# A nanobody against a clostridial DUF1292 protein

The chemical problem at this site was its mixed character: exposed strand backbone lay beside a helical surface where acidic, aromatic and aliphatic side chains were interspersed. A binder had to reconcile hydrogen bonding, charge and nonpolar contact in a small area. The target was a DUF1292 domain-containing protein from Clostridia, possibly a single domain of it.

Target sequence: MRQAEKTDEQIIRTEMCDAEGYRYTYDLLTRESRATASYRLPLYSVRVTLVTPEGKETTAELSDVFADPGRAILFFDHIRENLATPIDLPYIFEDEFHS

Starting nanobody: QVQLVESGGGSVQPGESLRLSCQASGRIYSLIRMAWYRQAPGKQRELVARIRSSGSTTYGDSAWGRFTISRDNTRNTVYLQMTSLNVEDTAVYYCNGLAIDEEYPNTIKGYWGRGTQVTVSS

A model of the two together, with the target as the first chain:
């Protein structure tokens, strides 16, 4: 059985930081899941984008991994404060936080 | 799109057992792990148990020693065997999955079920 149509993602917070010629962008996103026809569940995602001094861009995302906005905000603040890279993102999530 | 569907919830007396099931409606490629979470009224959702694709398991403090997470060899169903239930185990139990996105390998996707109610009362 096919899932119902998904709601568009919205960025609800963005933070940028430049360090050592690298540009870090952290996005906190939300959308309503339509995984079931009768229930809408707000879900939260986190995205990290890194641009090197040479202009090469790398992006990683934890999509729909949080069901609790408080947990999502704590995680967002944590990765931003520590300048987490795209490679770090899944390891930090599995080791430090649960949704 | 893949849906996770929980079943097996219900009302039981303290000391009794229940077995929860979570079945995926389609194939999840590059599965990282499946998990059970629970949420009692007025409390935060908490990890109960997780099982990685390797078979490695982790249990939350409240479940340790009493609950067992397992997978069907078909890889479409995950179970939570709950024994020695008490009133504090009353909650909605949610199935959760994490997988690497097939289209964007730097994306990890989360999947959540609607939950199944477990009520323990004397």
């Amino acid at each position: 059985m096919r899932q119902a149509e998904k709601t568009d993602e919205q960025i609800i917070r963005t933070e940028m930081c430049d360090a050592e010629g690298y540009r870090y962008t952290y996005d906190l996103l939300t959308r309503e899941s339509r995984a079931t026809a009768s229930y809408r569940l707000p879900l939260y995602s986190v995205r990290v984008t890194l641009v090197t001094p040479e202009g090469k861009e790398t992006t990683a995302e934890l999509s729909d991994v949080f069901a609790d906005p408080g947990r999502a905000i704590l995680f967002f603040d944590h990765i931003r404060e520590n300048l987490a890279t795209p490679i770090d993102l899944p390891y930090i999530f599995e080791d430090e936080f649960h949704s | 799109q893949v849906q996770l569907v929980e079943s097996g919830g219900g009302s039981v007396q303290p000391g009794e057992s229940l077995r929860l099931s979570c079945q995926a409606s389609g194939r999840i490629y590059s599965l990282i792990r499946m998990a059970w979470y629970r949420q009692a009224p007025g409390k935060q959702r908490e990890l109960v148990a997780r099982i990685r694709s390797s078979g490695s398991t982790t249990y939350g403090d409240s479940a340790w020693g009493r609950f067992t997470i397992s997978r069907d060899n078909t890889r479409n169903t995950v179970y939570l065997q709950m024994t020695s239930l008490n009133v504090e185990d009353t909650a909605v139990y949610y199935c959760n999955g994490l997988a690497i996105d097939e289209e964007y390998p730097n994306t990890i996707k989360g999947y959540w079920g609607r939950g199944t109610q477990v009520t323990v009362s004397s």

All structures and outcomes here were computed predictions, with nothing measured experimentally. Numbering runs sequentially along each chain and follows no antibody scheme. Every change was made in the nanobody, and each variant was built from and compared with the reference, the best design up to that point.

In the starting model, CDR3 paired with the target strand at E61 and S63. Binder R33, R50 and R52 formed salt bridges with target E94 on the helix, and framework residues covered the area around target A67.

## The charged residues and the CDR3 strand

R33K/N106R ranked far worse than the starting design. Binder R33 had bridged to target E94, while N106 had touched target A60 and hydrogen-bonded to the backbone of T59 and E61. The variant could not be docked reliably, so its contacts were unknown and neither change could be singled out.

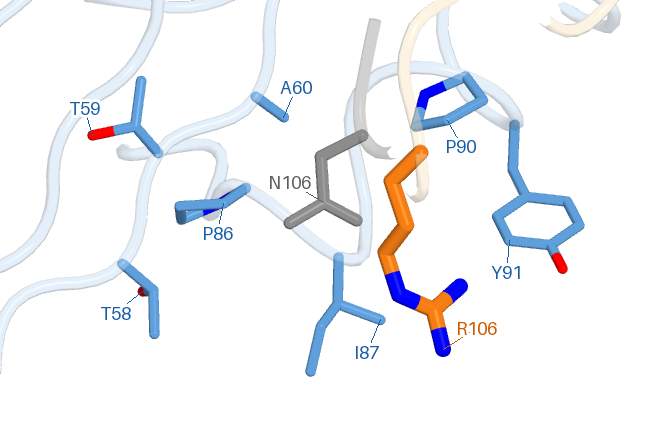
N106R near target T59, A60, P86 and I87, with the old side chain gray, the new one orange and target residues blue. Dashes in these pictures mark polar contacts in a single prediction; only those that persist from model to model count as bonds in the text.

L98M/T107Y was inferior by the score. M98 still lay against target V65 and F93, and Y107 against target E61. Elsewhere, binder R52 lost its salt bridge to target E94, and binder K109 gained one to target D64 while approaching the binder's own positively charged R31. These indirect effects may have outweighed the preserved contacts.

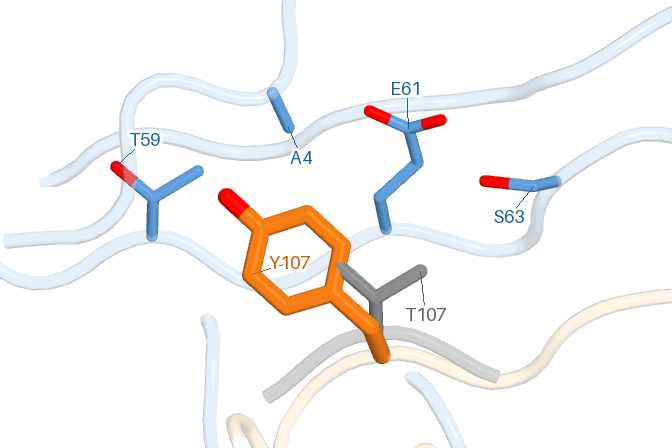
T107Y beside target T59, E61 and S63.

R50K ranked about level with the reference and was not kept. Lysine preserved the salt bridge to target E94 and the contact with H98, but not the hydrogen bond to H98. Binder R33 picked up a hydrogen bond to the target's S99 backbone. Either positive side chain seemed adequate at this position.

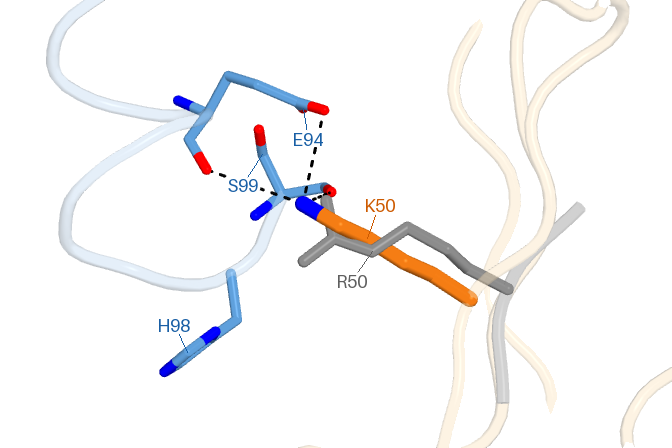
R50K with target E94, H98 and S99.

N106L/K109R outperformed the starting design in silico and became the reference. L106 gave up the asparagine's hydrogen bonds but reached target P86 and I87 as well as A60, a nonpolar patch well suited to leucine. R109 hydrogen-bonded to target S63, which lysine had only grazed. The gain came even though binder R33 lost its salt bridge to target E94.

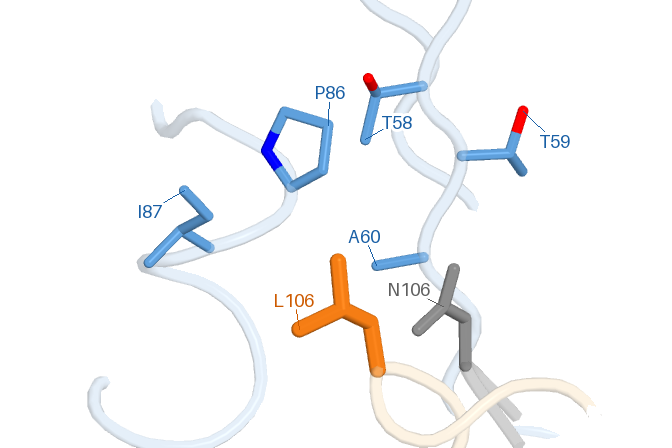
N106L among target A60, P86 and I87.

## The face of the target helix

With I32H/R33M, the modelled interaction was essentially unchanged, and the reference stayed. H32 lost the isoleucine's faint contact with target E94, while M33 met target F97 where R33 now had no stable partner. A small loss and a small gain may have cancelled.

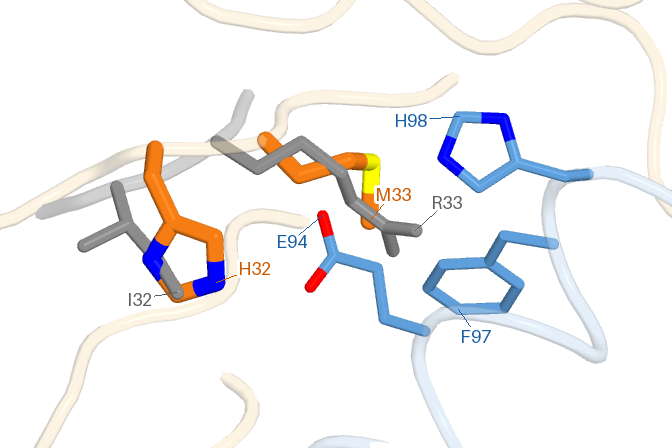
I32H and R33M near target E94, F97 and H98.

R33G/I100R was more likely to bind, by the model, and both changes were carried forward. I100 had made no lasting contact, whereas R100 lay along target P90 and formed a salt bridge with E94, using both its hydrocarbon stem and its charged tip. G33 only brushed target F97, but binder R52 and L98 now reached that ring, and I32 settled against target E94. Removing the arginine at 33 may have let its neighbours approach, though the two changes were not tested separately.

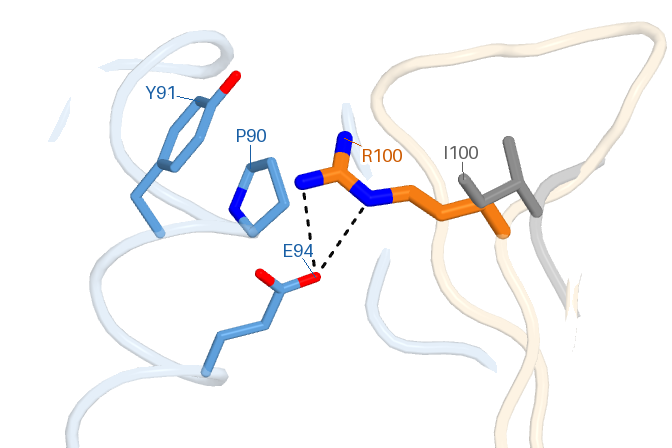
I100R beside target P90, Y91 and E94.

## The strand pairing and its flanks

R52L/G110L ranked far below the reference. Binder R52 had lain against target F97 and H98 and hydrogen-bonded to the F97 backbone, and G110 had paired backbone to backbone with target S63. The nanobody shifted, leaving L110 against target P90, Y91 and E94, and L52 just grazing Y91. Binder R45, L98 and L106 lost their contacts with target A67, V65 and A60, respectively.

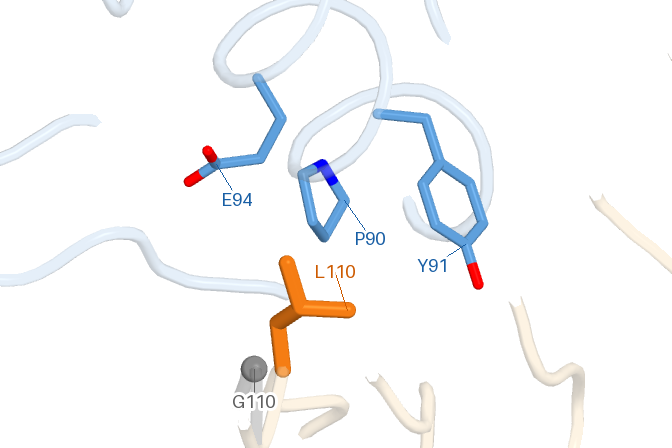
G110L near target P90, Y91 and E94, with the previous binder overlaid on the new pose.

L98R/G110K was much less likely to bind, by the model. Binder L98 had sat among target V65, F93 and F97, next to the pairing of G110 with target S63. No dependable complex emerged. Burying a charge in that hydrophobic cluster would probably be costly, as might crowding the strand with lysine.

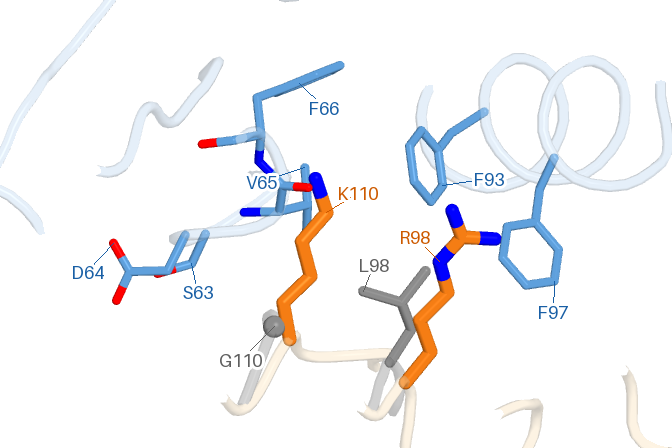
L98R and G110K overlaid on the reference pose, near target S63, V65, F93 and F97.

L98N/G110H also underperformed heavily in silico. The model found no convincing placement, so the fate of the same contacts could not be followed. Asparagine would offer the target's phenylalanines little nonpolar surface, and histidine would add a ring where glycine had no side chain.

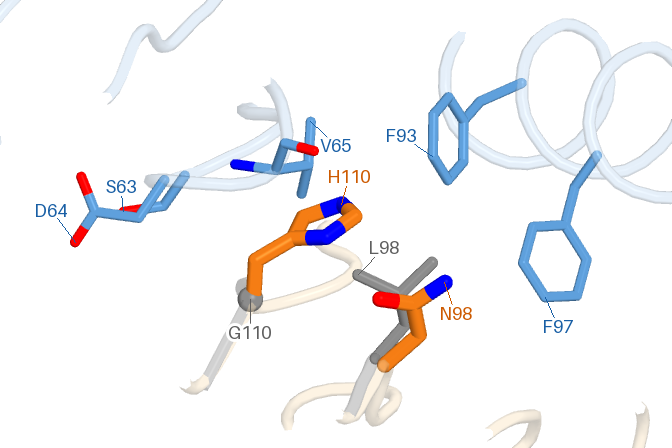
L98N and G110H overlaid on the reference pose, near target S63, V65, F93 and F97.

L106F/G110D was far inferior by the score. Leucine had fitted against target A60, P86 and I87, but the variant's binding mode was unresolved. The ring may have been too large, or the aspartate may have disturbed the S63 pairing and repelled target D64.

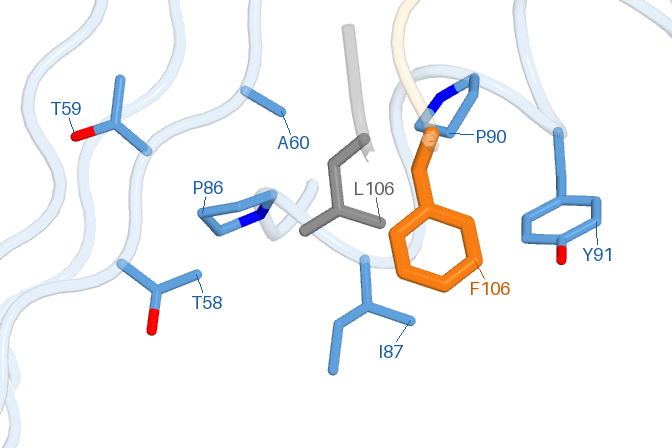
L106F overlaid on the reference pose, near target A60, P86 and I87.

I108S alone made the modelled interaction much weaker. Binder I108 had paired with the backbone of target E61 and S63 while its side chain nestled against L62, P90 and F93. The variant yielded no trustworthy pose. Since serine could in principle make the same backbone bonds, the missing hydrophobic side chain was the likely cause.

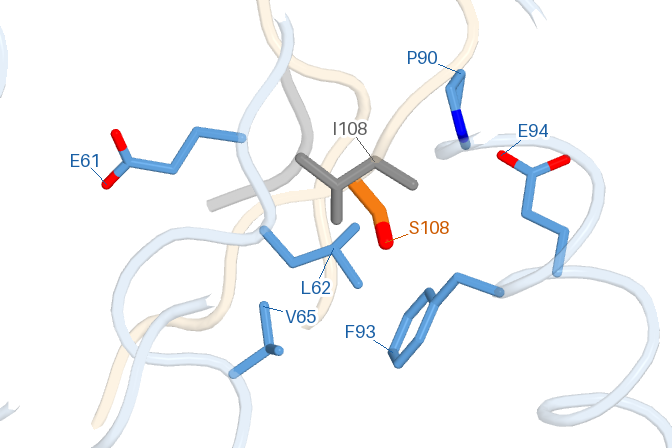
I108S overlaid on the reference pose, near target L62, P90 and F93.

## The exposed side of CDR3

R109K ranked worse. Arginine had hydrogen-bonded to target S63 despite lying near the like charge of target K6, whereas lysine made only glancing contact with S63 and V65. This reversal showed that arginine accounted for at least part of the earlier N106L/K109R gain, perhaps through its broader hydrogen-bonding head.

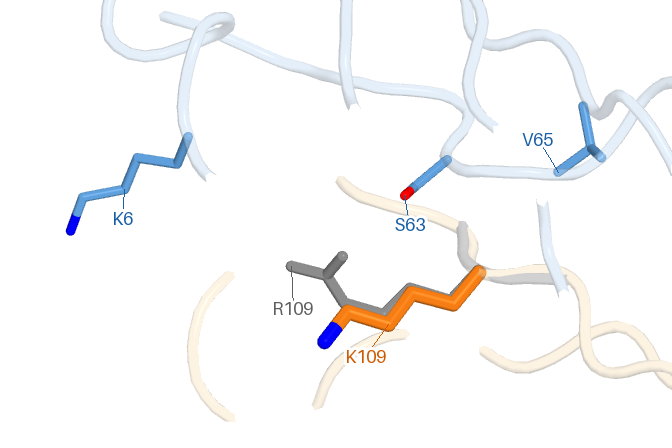
R109K near target K6, S63 and V65.

Y104F/R109Y was less likely to bind, by the model. F104 rested against target M1, where tyrosine had skimmed R2. Y109 touched target S63 without the arginine's hydrogen bond, and binder T107 lost its bond to the target's E61 backbone. The added nonpolar contact apparently did not compensate.

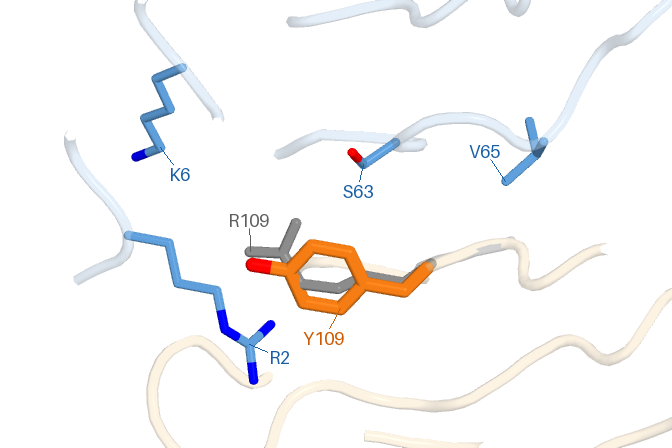
R109Y near target R2, K6, S63 and V65.

## CDR1 and the adjoining CDR3 strand

I32Y/T107G underperformed by a wide margin in silico. Y32 kept only a trace of the isoleucine's contact with target E94, and G107 lost the threonine's hydrogen bond and most of its contact with target E61. The pose moved: binder R50 and R52 both left target F97, although R50 gained contact with H98. A bulky ring at 32 or a more flexible strand could have been responsible.

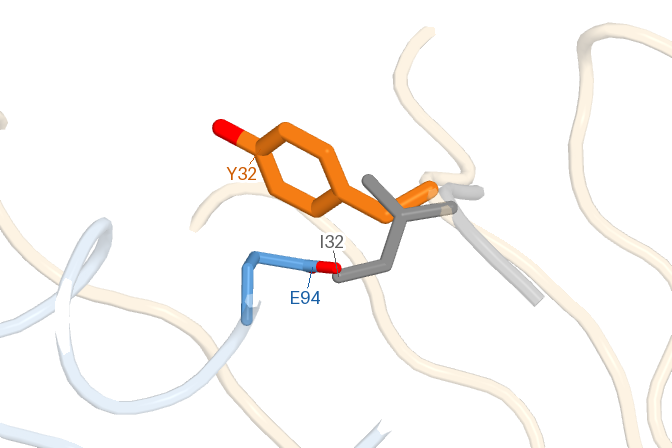
I32Y beside target E94.

G33M/G110V ranked far worse. G33 had been in light contact with target F97 and G110 paired with target S63, but the variant had no reliable position on the target. Methionine at 33 had been tolerated in an earlier background, which pointed towards the branched valine at 110 without proving it.

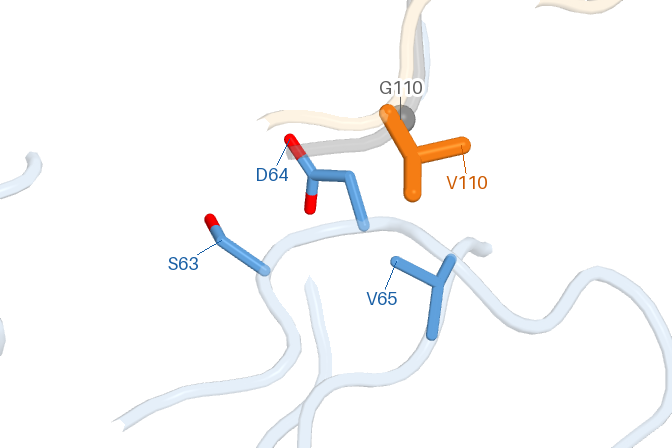
G110V overlaid on the reference pose, near target S63, D64 and V65.

I32L strengthened the modelled interaction and became the reference. Isoleucine had met only target E94, whereas leucine, which branches farther from the backbone, also reached F93 and F97. In the framework, Y37 gained contact with target A67, V92 with target Y39, and R45 hydrogen-bonded to the target's P42 backbone. Better coverage of the aromatic patch plausibly outweighed the loss of the bond between binder T107 and target E61.

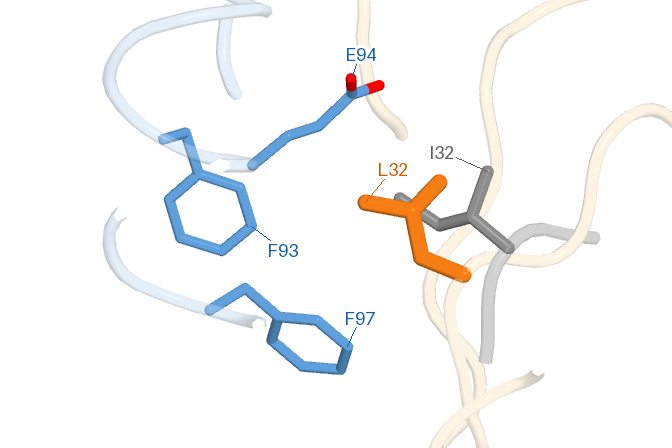
I32L against target F93, E94 and F97.

I108V was comparable by the score and was not adopted. Valine kept the backbone pairing with target E61 and S63 and the contacts with L62, P90 and F93, so a slightly smaller hydrophobic residue seemed sufficient. Binder R109 lost its hydrogen bond to target S63 at no evident cost, suggesting that this bond alone did not explain the preference for arginine.

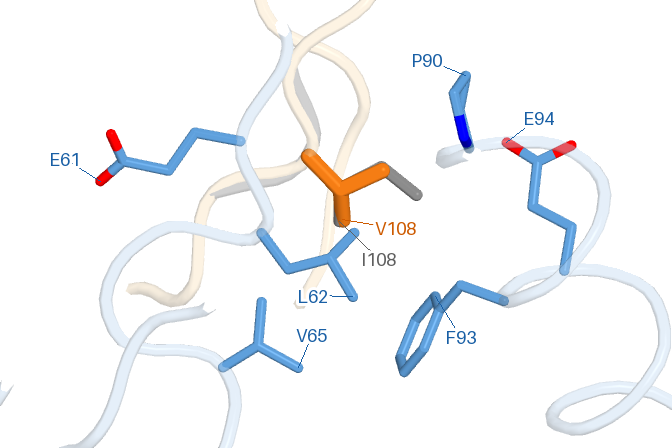
I108V among target L62, P90 and F93.

G33W was markedly inferior by the score. Tryptophan lay against target F93 and F97, where glycine had hardly reached F97, but binder L32 lost both rings and Y37 lost target A67. Binder T107 regained its bond to the target's E61 backbone. The indole appeared to displace useful contacts in making its own.

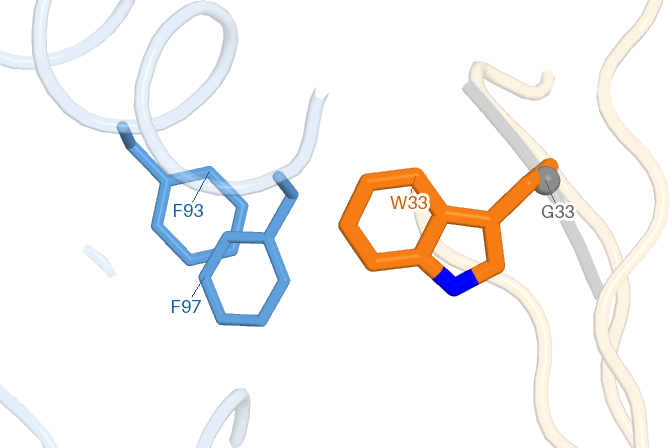
G33W beside target F93 and F97.

## The resulting complex

The best design carried I32L/R33G/I100R/N106L/K109R. It ranked far better than the starting nanobody, and its interface was predicted with confidence.

Final sequence: QVQLVESGGGSVQPGESLRLSCQASGRIYSLLGMAWYRQAPGKQRELVARIRSSGSTTYGDSAWGRFTISRDNTRNTVYLQMTSLNVEDTAVYYCNGLARDEEYPLTIRGYWGRGTQVTVSS

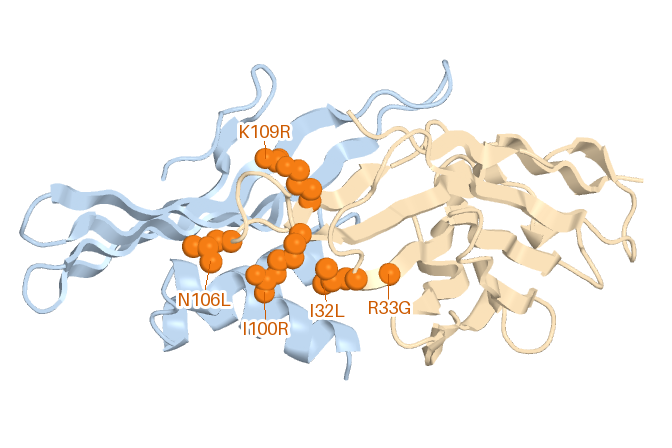
The whole final complex, with the target pale blue, the binder pale orange and side chains that differ from the start as orange spheres.

## What the target asked of a binder

The predictions favored a CDR3 strand paired with target E61 and S63 through binder positions 108 and 110. Position 108 needed a hydrophobic side chain, with isoleucine or valine serving. Glycine was the safe choice at 110: every replacement ranked far worse, although each came with a second change.

Around that strand, the favored design placed leucine at 32 and 98 against target F93 and F97, and at 106 against target A60, P86 and I87. Arginine suited position 100, bridging to target E94, and was preferred to lysine at 109. Binder R52 held target F97 and H98, while framework Y37, R45 and W112 covered target A67.

The predictions argued against serine at 108, tryptophan at 33 and, less directly, polar or charged residues at 98. Keeping all the original salt bridges to target E94 appeared less important than fitting moderately sized nonpolar side chains around an intact strand pairing.